Design review of a minibinder against a bacterial phage tail assembly protein

The target was a phage tail assembly protein from bacteria, possibly a single domain of it, with this sequence: MANLSFNFNKIKRTYFNVTLKDGSVLQVKMPTKNTFGKVQALNRLQQDENADVGDVIDTMAGVMADCLSNNLNGIKVNAEQIADDYDIEEMTAFIAEYYEKFVGGIQNNPN

The starting design was this 64-residue minibinder: SRRRRLRRSDRELKRIARRLERYLERRADRIRRRYSDDDDGARAAVSVYESLIAVFRFLERLLD

The predicted pose of the binder on its target:
């Protein structure tokens, strides 16, 4: 009977150490299916008749900031700062690497 | 009103977008070859890469 409880706060989580350009290190959590909702903003951008190049850059920075804000450190990463500090190649490389980190390693529910 | 954030070469940005498409296509192809179609992580990562590729194609159209 003692082992019938389940506590989401006690689940061991895989994390990914990310060093930002300012030298700070975040323990970023692996994406879940819910984090793919952030990617949907990219898909909707293509349907926006008023979208421009800046909107593409801002939306990508938003995706990257949301990924980085999913961390064990309790730090919210500001999307405007990401857009200021990182170029489109750097943001693409991070996003690609971040989502690849969970390939083959999608966590089964903890034991 | 469309205010550009970049004041320099739209041709350079277009070239970068094309390069990033090819980069993402190669990464997606590698994942498809290495992992089972049943691997949820592989399917999810490929889906993200496909979304980014579509965004870069859209960006190229904006820069025409």
């Amino acid at each position: 009977m003692a082992n019938l409880s389940f506590n989401f706060n006690k689940i061991k989580r895989t994390y990914f150490n990310v060093t930002l350009k300012d030298g700070s290190v975040l323990q970023v959590k692996m994406p879940t299916k819910n984090t793919f909702g952030k990617v949907q903003a990219l898909n909707r951008l293509q349907q926006d008749e008023n979208a421009d190049v800046g909107d593409v850059i801002d939306t990508m920075a938003g995706v990257m900031a949301d990924c980085l804000s999913n961390n064990l450190n309790g730090i919210k990463v500001n999307a405007e700062q990401i857009a200021d500090d990182y170029d489109i190649e750097e943001m693409t490389a991070f996003i690609a690497e971040y989502y690849e980190k969970f390939v083959g390693g999608i966590q089964n529910n903890p034991n | 009103s469309r205010r550009r954030r970049l004041r320099r070469s739209d041709r350079e940005l277009k070239r970068i977008a094309r390069r990033l498409e090819r980069y993402l296509e190669r990464r997606a192809d590698r994942i498809r070859r290495r992992y089972s179609d049943d691997d949820d992580g592989a399917r999810a990562a490929v889906s993200v890469y496909e979304s980014l590729i579509a965004v870069f194609r859209f960006l190229e159209r904006l820069l025409d």

All structures and binding effects described here were predicted by computation, and none was measured.

The first candidate, p.Arg19Tyr with p.Phe58Arg, was predicted to be highly damaging. Binder Arg19 had formed a salt bridge with target Glu89, which tyrosine only grazed. Binder Phe58 had rested against target Leu45, Gln46, Ala51 and Val56, whereas arginine hydrogen-bonded to the backbone of target Asp48 and Glu49. Leaving that largely nonpolar patch uncovered was a plausible cost, though the mutations were not separated.

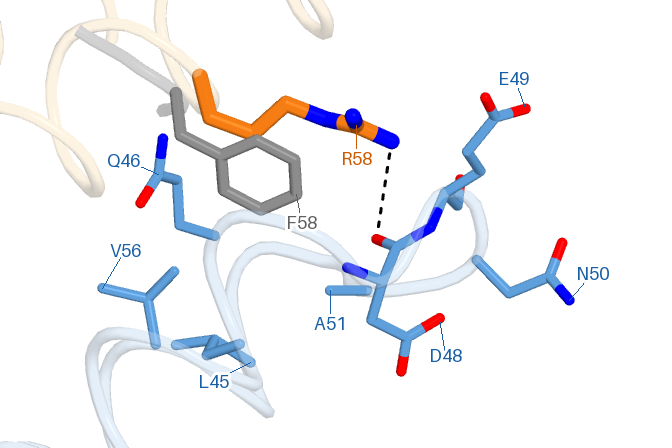
The p.Phe58Arg mutation near target Leu45, Gln46, Asp48, Glu49, Ala51 and Val56, with the old side chain gray, the new one orange and target residues blue. These views use one predicted model apiece and draw its polar contacts as dashes; a bond that most other predictions lack is treated as absent in the text.

Combining p.Tyr23Glu and p.Arg27Leu was predicted to be harmless. Binder position 23 lost its contact with target Thr92, and position 27 gave up salt bridges to target Glu97 and Glu100, while binder Tyr49 gained a hydrogen bond to the Glu100 backbone. Exposed salt bridges compete with water, which may explain why these seemed dispensable. The starting design remained the parent sequence, the best so far and the basis for further mutations.

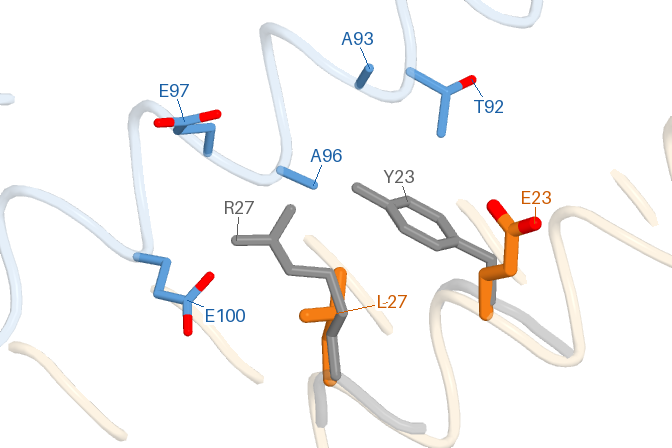
The p.Tyr23Glu and p.Arg27Leu mutations beside target Thr92, Ala96, Glu97 and Glu100.

The pair p.Tyr23Trp and p.Leu24Phe was predicted to be severely harmful. Tryptophan lost the tyrosine's contact with target Thr92, while phenylalanine kept the leucine's contact with Thr92 and also reached target Ala96. Binder Leu20 came away from target Ile88, and binder Arg27 from Ala96 and Glu97. Since losing the position 23 contact had just been tolerated, added bulk disturbing the first helix seemed the likelier cause.

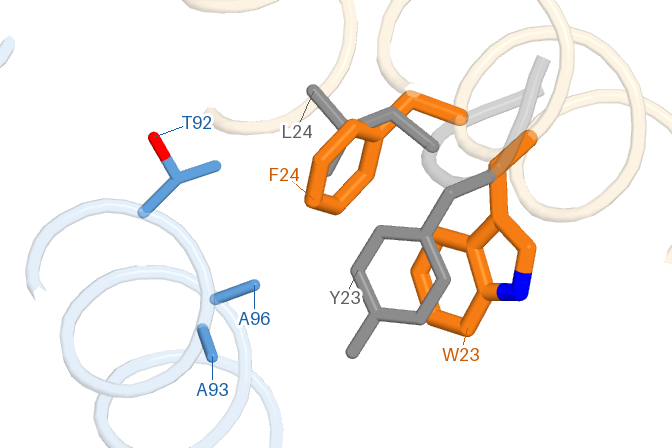
The p.Tyr23Trp and p.Leu24Phe mutations facing target Thr92, Ala93 and Ala96.

A candidate carrying p.Arg19Val and p.Asp40Asn was predicted to be tolerated. Valine gave up the salt bridge to target Glu89, and binder position 40 had no consistent partner before or after. That bridge therefore looked expendable, shifting suspicion in the first candidate toward the loss of binder Phe58.

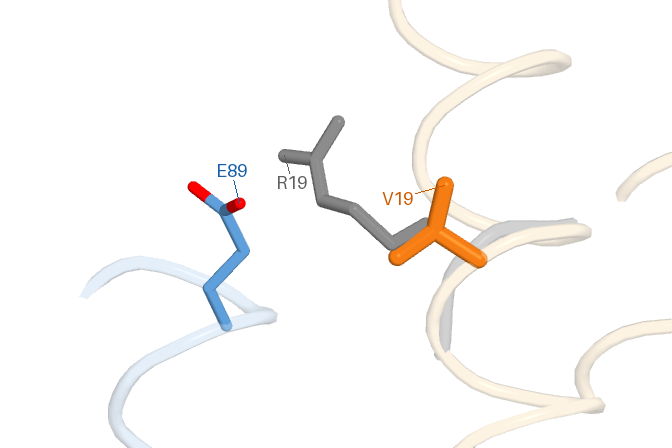
The p.Arg19Val mutation opposite target Glu89.

Together, p.Val55Ala and p.Leu59Val were predicted to be helpful, and this candidate became the parent sequence. Binder Val55 had leaned on target Leu42, whereas alanine only brushed Leu42 and Val56. Valine at position 59 kept the leucine's contacts with target Val53 and Val56, and binder Leu52 newly reached target Met60. Smaller side chains may have let the second helix settle better against this hydrophobic surface, but neither mutation could be credited alone.

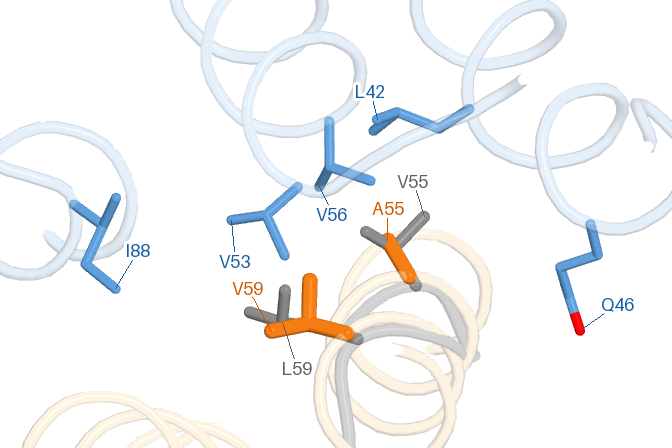
The p.Val55Ala and p.Leu59Val mutations near target Leu42, Val53 and Val56.

Introducing p.Val48Glu and p.Phe58Leu was predicted to be harmful. Glutamate still touched target Phe36, Val39 and Tyr99, but placed a charge where valine had offered a nonpolar match. Leucine kept the phenylalanine's contacts with target Leu45, Gln46 and Val56 but missed Ala51, and binder Leu52 lost target Met60. Either the partly buried charge or the reduced coverage could have been responsible.

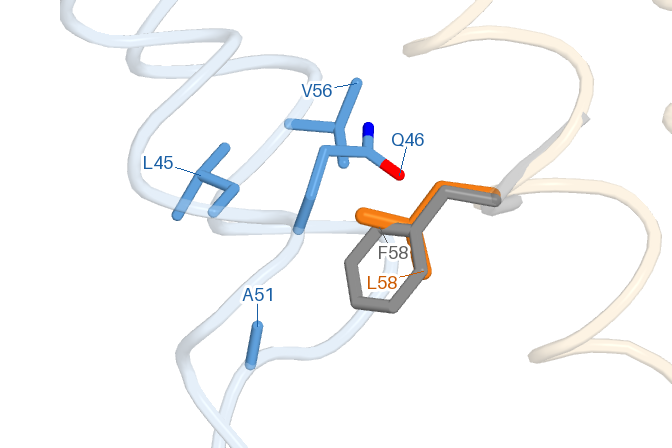
The p.Phe58Leu mutation against target Leu45, Gln46, Ala51 and Val56.

Pairing p.Ala55Gln with p.Phe58Leu was predicted to be very damaging. Glutamine pressed against target Leu42 and hydrogen-bonded to its backbone, where alanine had hardly made contact. However, Leu58 now only skimmed the patch that phenylalanine had covered, and binder Val59 lost target Val53. The long side chain at position 55 may have propped the helix away, at a cost that the new hydrogen bond did not repay.

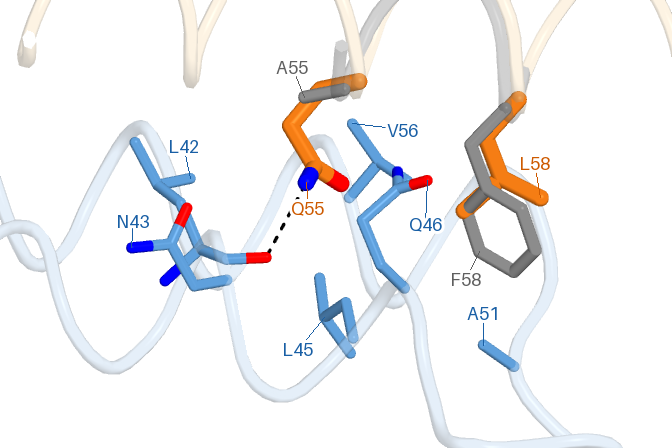
The p.Ala55Gln and p.Phe58Leu mutations near target Leu42, Leu45, Gln46 and Val56.

In the binder's N-terminal loop, p.Arg5Trp with p.Ser9Thr was predicted to be harmless. Neither original residue had engaged the target consistently. Threonine did not either, but tryptophan lay against target Val53, Gly54 and Ile57. Binder Arg4 also came close to target Lys21, and repulsion between these positive charges may have offset the extra hydrophobic contact. The parent sequence was unchanged.

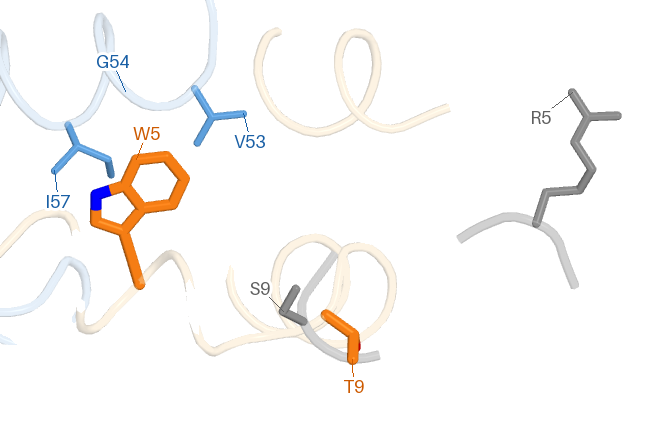
The p.Arg5Trp and p.Ser9Thr mutations, with target Val53, Gly54 and Ile57 drawn and the old binder overlaid on the new pose.

The combination of p.Arg5Trp and p.Ser51Ala was predicted to be tolerated. Tryptophan replaced the unengaged arginine and met target Val53, Ile57 and Ile88, while binder Arg2 formed a salt bridge with target Asp58. Alanine removed the serine's hydrogen bond to target Asn43, and binder Val59 lost target Val53. Gains and losses may have balanced, and the tryptophan was not carried forward from this candidate.

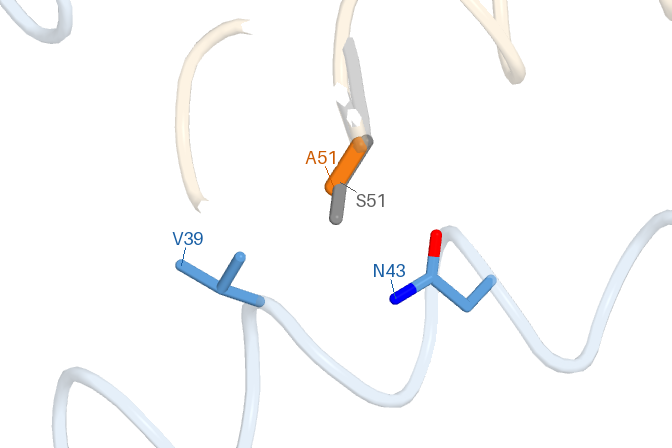
The p.Ser51Ala mutation beside target Val39 and Asn43.

Mutations p.Leu20Tyr and p.Ala42Leu were predicted to be strongly harmful. Binder Leu20 had fitted against target Ile88, Glu89 and Thr92, and tyrosine lost Ile88. Leucine at position 42 reached target Val103 and Gln107, where alanine had only grazed Val103. Elsewhere, binder Tyr23, Ala45 and Leu52 lost target Thr92, Tyr99 and Met60, respectively. Losses across both helices suggested that one or both larger side chains had disturbed the overall fit.

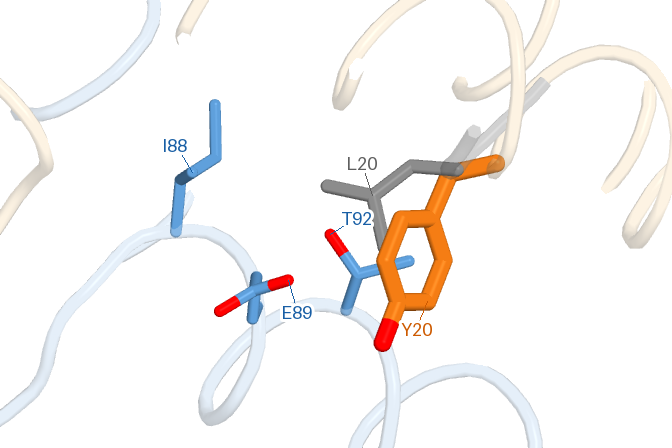
The p.Leu20Tyr mutation facing target Ile88, Glu89 and Thr92.

The candidate with p.Arg4Pro and p.Arg5Trp was predicted to be advantageous and became the parent sequence. Where neither arginine had held the target, proline lay against target Asp84, Tyr86 and Asp87, and tryptophan covered target Val53, Gly54, Ile57 and Ile88. Binder Arg3 gained salt bridges to target Asp58 and Asp84 and a contact with Ala83. Because tryptophan had brought no net gain with other partners, the pairing seemed to matter. Proline restricts the backbone and may have held the loop in a shape that suited both neighbors.

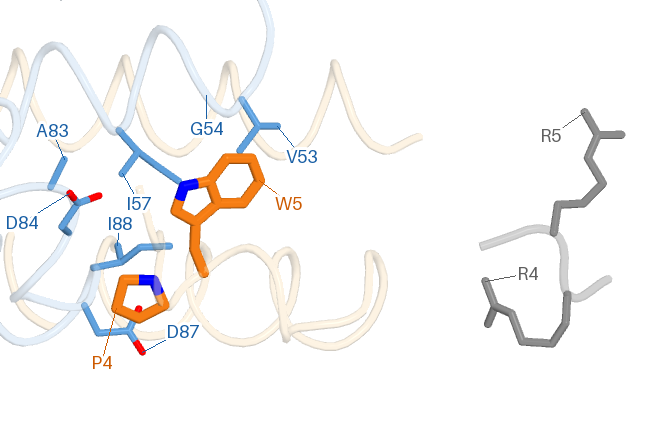
The p.Arg4Pro and p.Arg5Trp mutations near target Val53, Ile57, Asp84, Asp87 and Ile88, with the old binder overlaid on the new pose.

On this parent sequence, p.Arg30Glu with p.Ser51Ala was predicted to be harmless. Position 30 exchanged a salt bridge with target Glu100 for a close approach of like charges, and position 51 again lost its hydrogen bond to target Asn43. Neither polar interaction appeared essential.

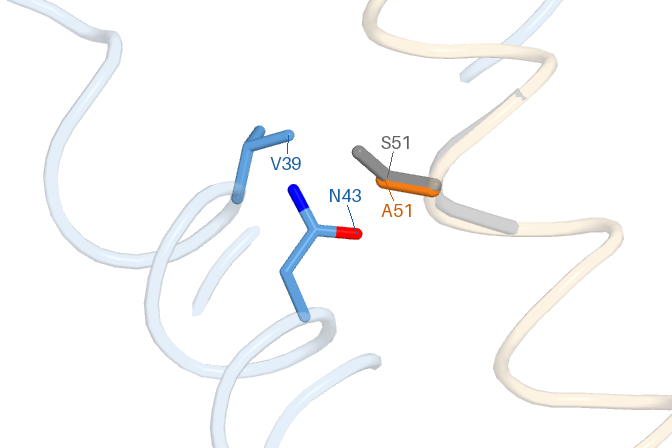
The p.Ser51Ala mutation near target Val39 and Asn43.

Making p.Arg18Glu and p.Val59Ile was predicted to be tolerated. Binder position 18 had no regular target contact with either charge. Isoleucine met target Val53 and Val56 just as valine had, suggesting that position 59 had room for either branched hydrophobic residue.

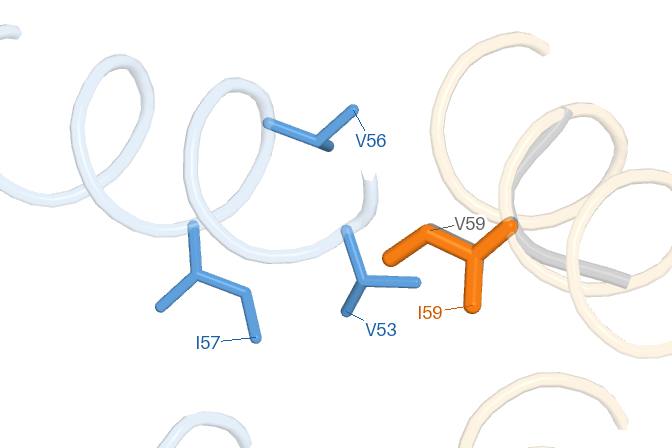
The p.Val59Ile mutation against target Val53, Val56 and Ile57.

The pair p.Ala45Val and p.Ser51Ala was predicted to be harmless. Valine kept the alanine's contact with target Tyr99 and added Val103, while binder Leu52 reached target Leu42. The hydrogen bond from binder Ser51 to target Asn43 disappeared once more. Position 45 apparently accepted a slightly larger nonpolar group, with no net benefit.

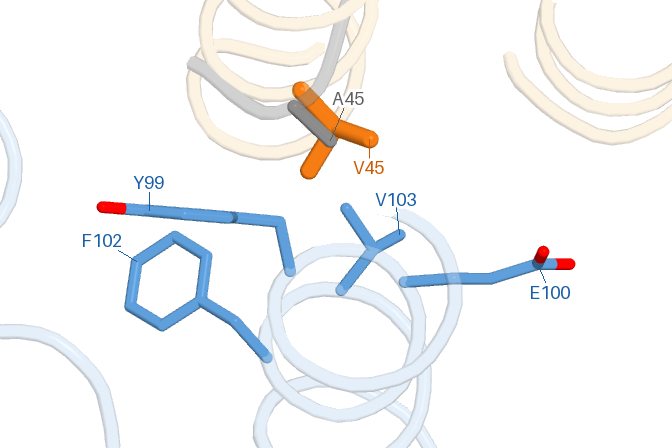
The p.Ala45Val mutation near target Tyr99, Glu100, Phe102 and Val103.

Together, p.Arg8Met and p.Ala54Ser were predicted to be tolerated. In the parent sequence, binder Arg8 had formed salt bridges with target Asp87 and Glu89, which methionine abandoned. Serine hydrogen-bonded to target Gln46, which alanine had only brushed. Target Ile88 lost binder Trp5 and Phe56 but gained binder Ile16. These exchanges may have canceled out, and the parent sequence was kept.

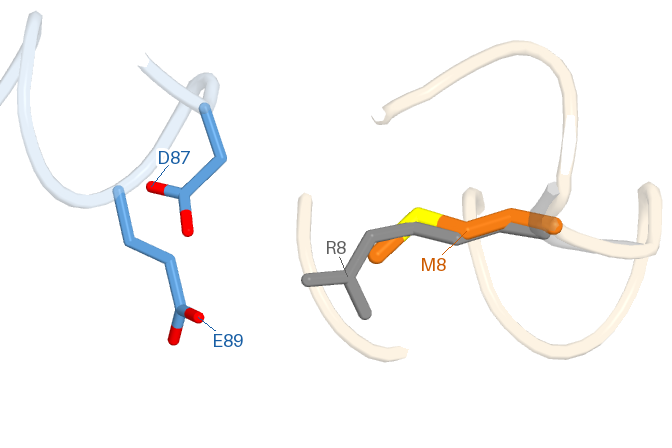
The p.Arg8Met mutation opposite target Asp87 and Glu89.

A candidate with p.Arg2Lys and p.Tyr49Phe was predicted to be harmless. Position 2 lost its backbone hydrogen bond to target Asp84. Phenylalanine stayed against target Ala96 but lacked the hydroxyl that had bonded to that residue's backbone. The ring thus seemed sufficient at position 49.

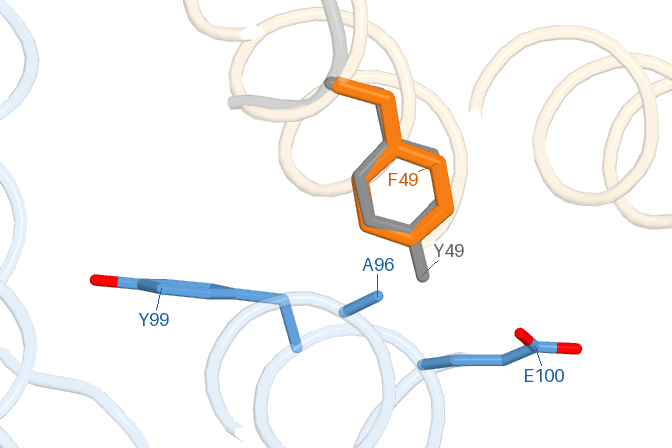
The p.Tyr49Phe mutation beside target Ala96, Tyr99 and Glu100.

Combining p.Tyr23Ile and p.Arg61Gln was predicted to be tolerated. Isoleucine lost the tyrosine's contacts with target Thr92 and Ala96, and glutamine lost the arginine's faint contact with target Gln46. Binder Arg2 gained a salt bridge to target Asp85. As with the earlier glutamate, the binder appeared able to manage without Tyr23.

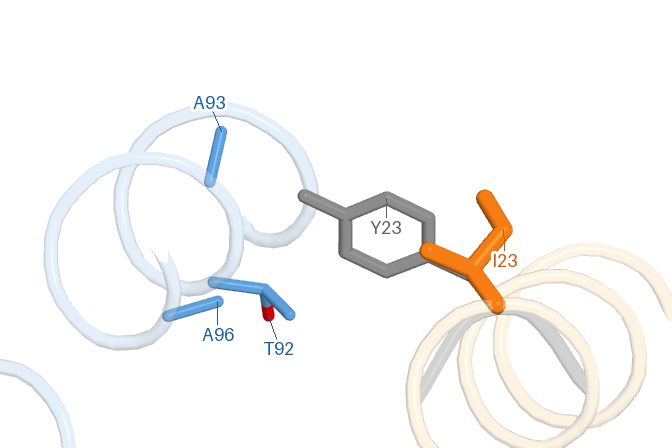
The p.Tyr23Ile mutation facing target Thr92, Ala93 and Ala96.

Mutations p.Arg3Lys and p.Pro4Ile were predicted to be damaging. Lysine kept the positive charge but none of the arginine's contacts with target Asp58, Ala83 and Asp84, and isoleucine lost the proline's seat against target Asp84, Tyr86 and Asp87. Binder Trp5 left target Gly54 and binder Arg8 lost its salt bridges, although Arg2 picked up target Asp58. The loop seemed to loosen as a unit, consistent with a shaping role for proline, though the lysine could also have contributed.

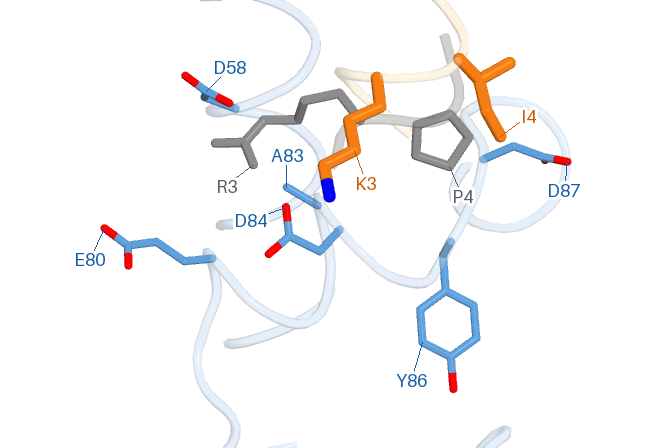
The p.Arg3Lys and p.Pro4Ile mutations near target Asp58, Ala83, Asp84, Tyr86 and Asp87.

The candidate carrying p.Leu24Tyr and p.Ala45Asp was predicted to be harmful. Tyrosine added target Ala96 to the leucine's contact with Thr92, but binder Leu20 lost target Ile88 and Thr92, and binder Tyr23 also lost Thr92. This echoed the disturbance seen with phenylalanine at position 24. Aspartate left the alanine's partner, target Tyr99, and lay against the similarly charged Glu100. Crowding, repulsion or both could have explained the result.

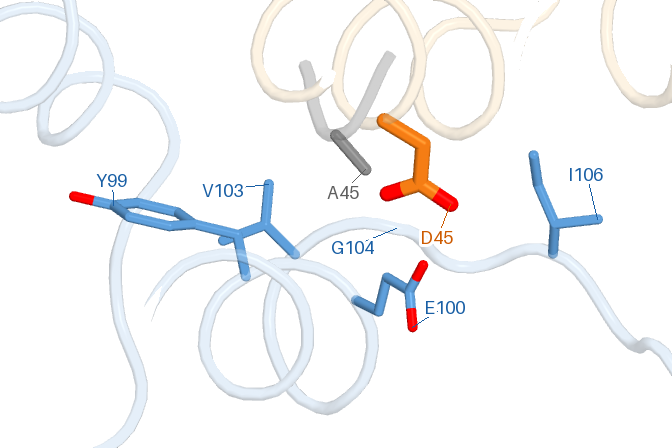
The p.Ala45Asp mutation near target Tyr99, Glu100 and Val103.

The best design overall carried p.Arg4Pro, p.Arg5Trp, p.Val55Ala and p.Leu59Val. It was predicted to bind better than the starting design, with a confidently modeled interface, and had this sequence: SRRPWLRRSDRELKRIARRLERYLERRADRIRRRYSDDDDGARAAVSVYESLIAAFRFVERLLD

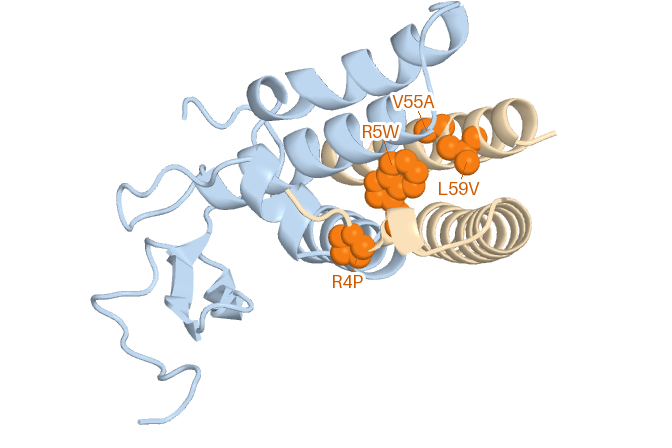
The final complex, with the target pale blue, the binder pale orange and the side chains that differ from the start shown as orange spheres.

The predictions favored a closely fitted hydrophobic interface, although paired mutations left each residue's share uncertain. On the binder's second helix, they favored an aromatic ring at 58 over target Leu45, Ala51 and Val56, a small residue at 55, and valine or isoleucine at 59 against target Val53 and Val56. Nonpolar residues suited positions 45 and 48 near target Tyr99, and either tyrosine or phenylalanine served at 49. Binder Leu52 and Phe56 covered target Met60, Ile88 and Ile95 between them, but were never varied. On the first helix, leucines at 20 and 24 suited the surface around target Thr92. In the N-terminal loop, the preferred combination was Arg3 and Pro4 beside the acidic stretch around target Asp84, with Trp5 on target Val53, Ile57 and Ile88.

The predictions disfavored candidates with aromatic bulk at binder positions 20 or 24, acids at 45 or 48, glutamine at 55, or replacements for Phe58 or the Arg3 and Pro4 pair. The salt bridges from binder positions 8, 19, 27 and 30 and the hydrogen bonds from 49 and 51 could be lost in the combinations tried with little predicted effect, so they ranked behind nonpolar fit and loop shape as things to preserve.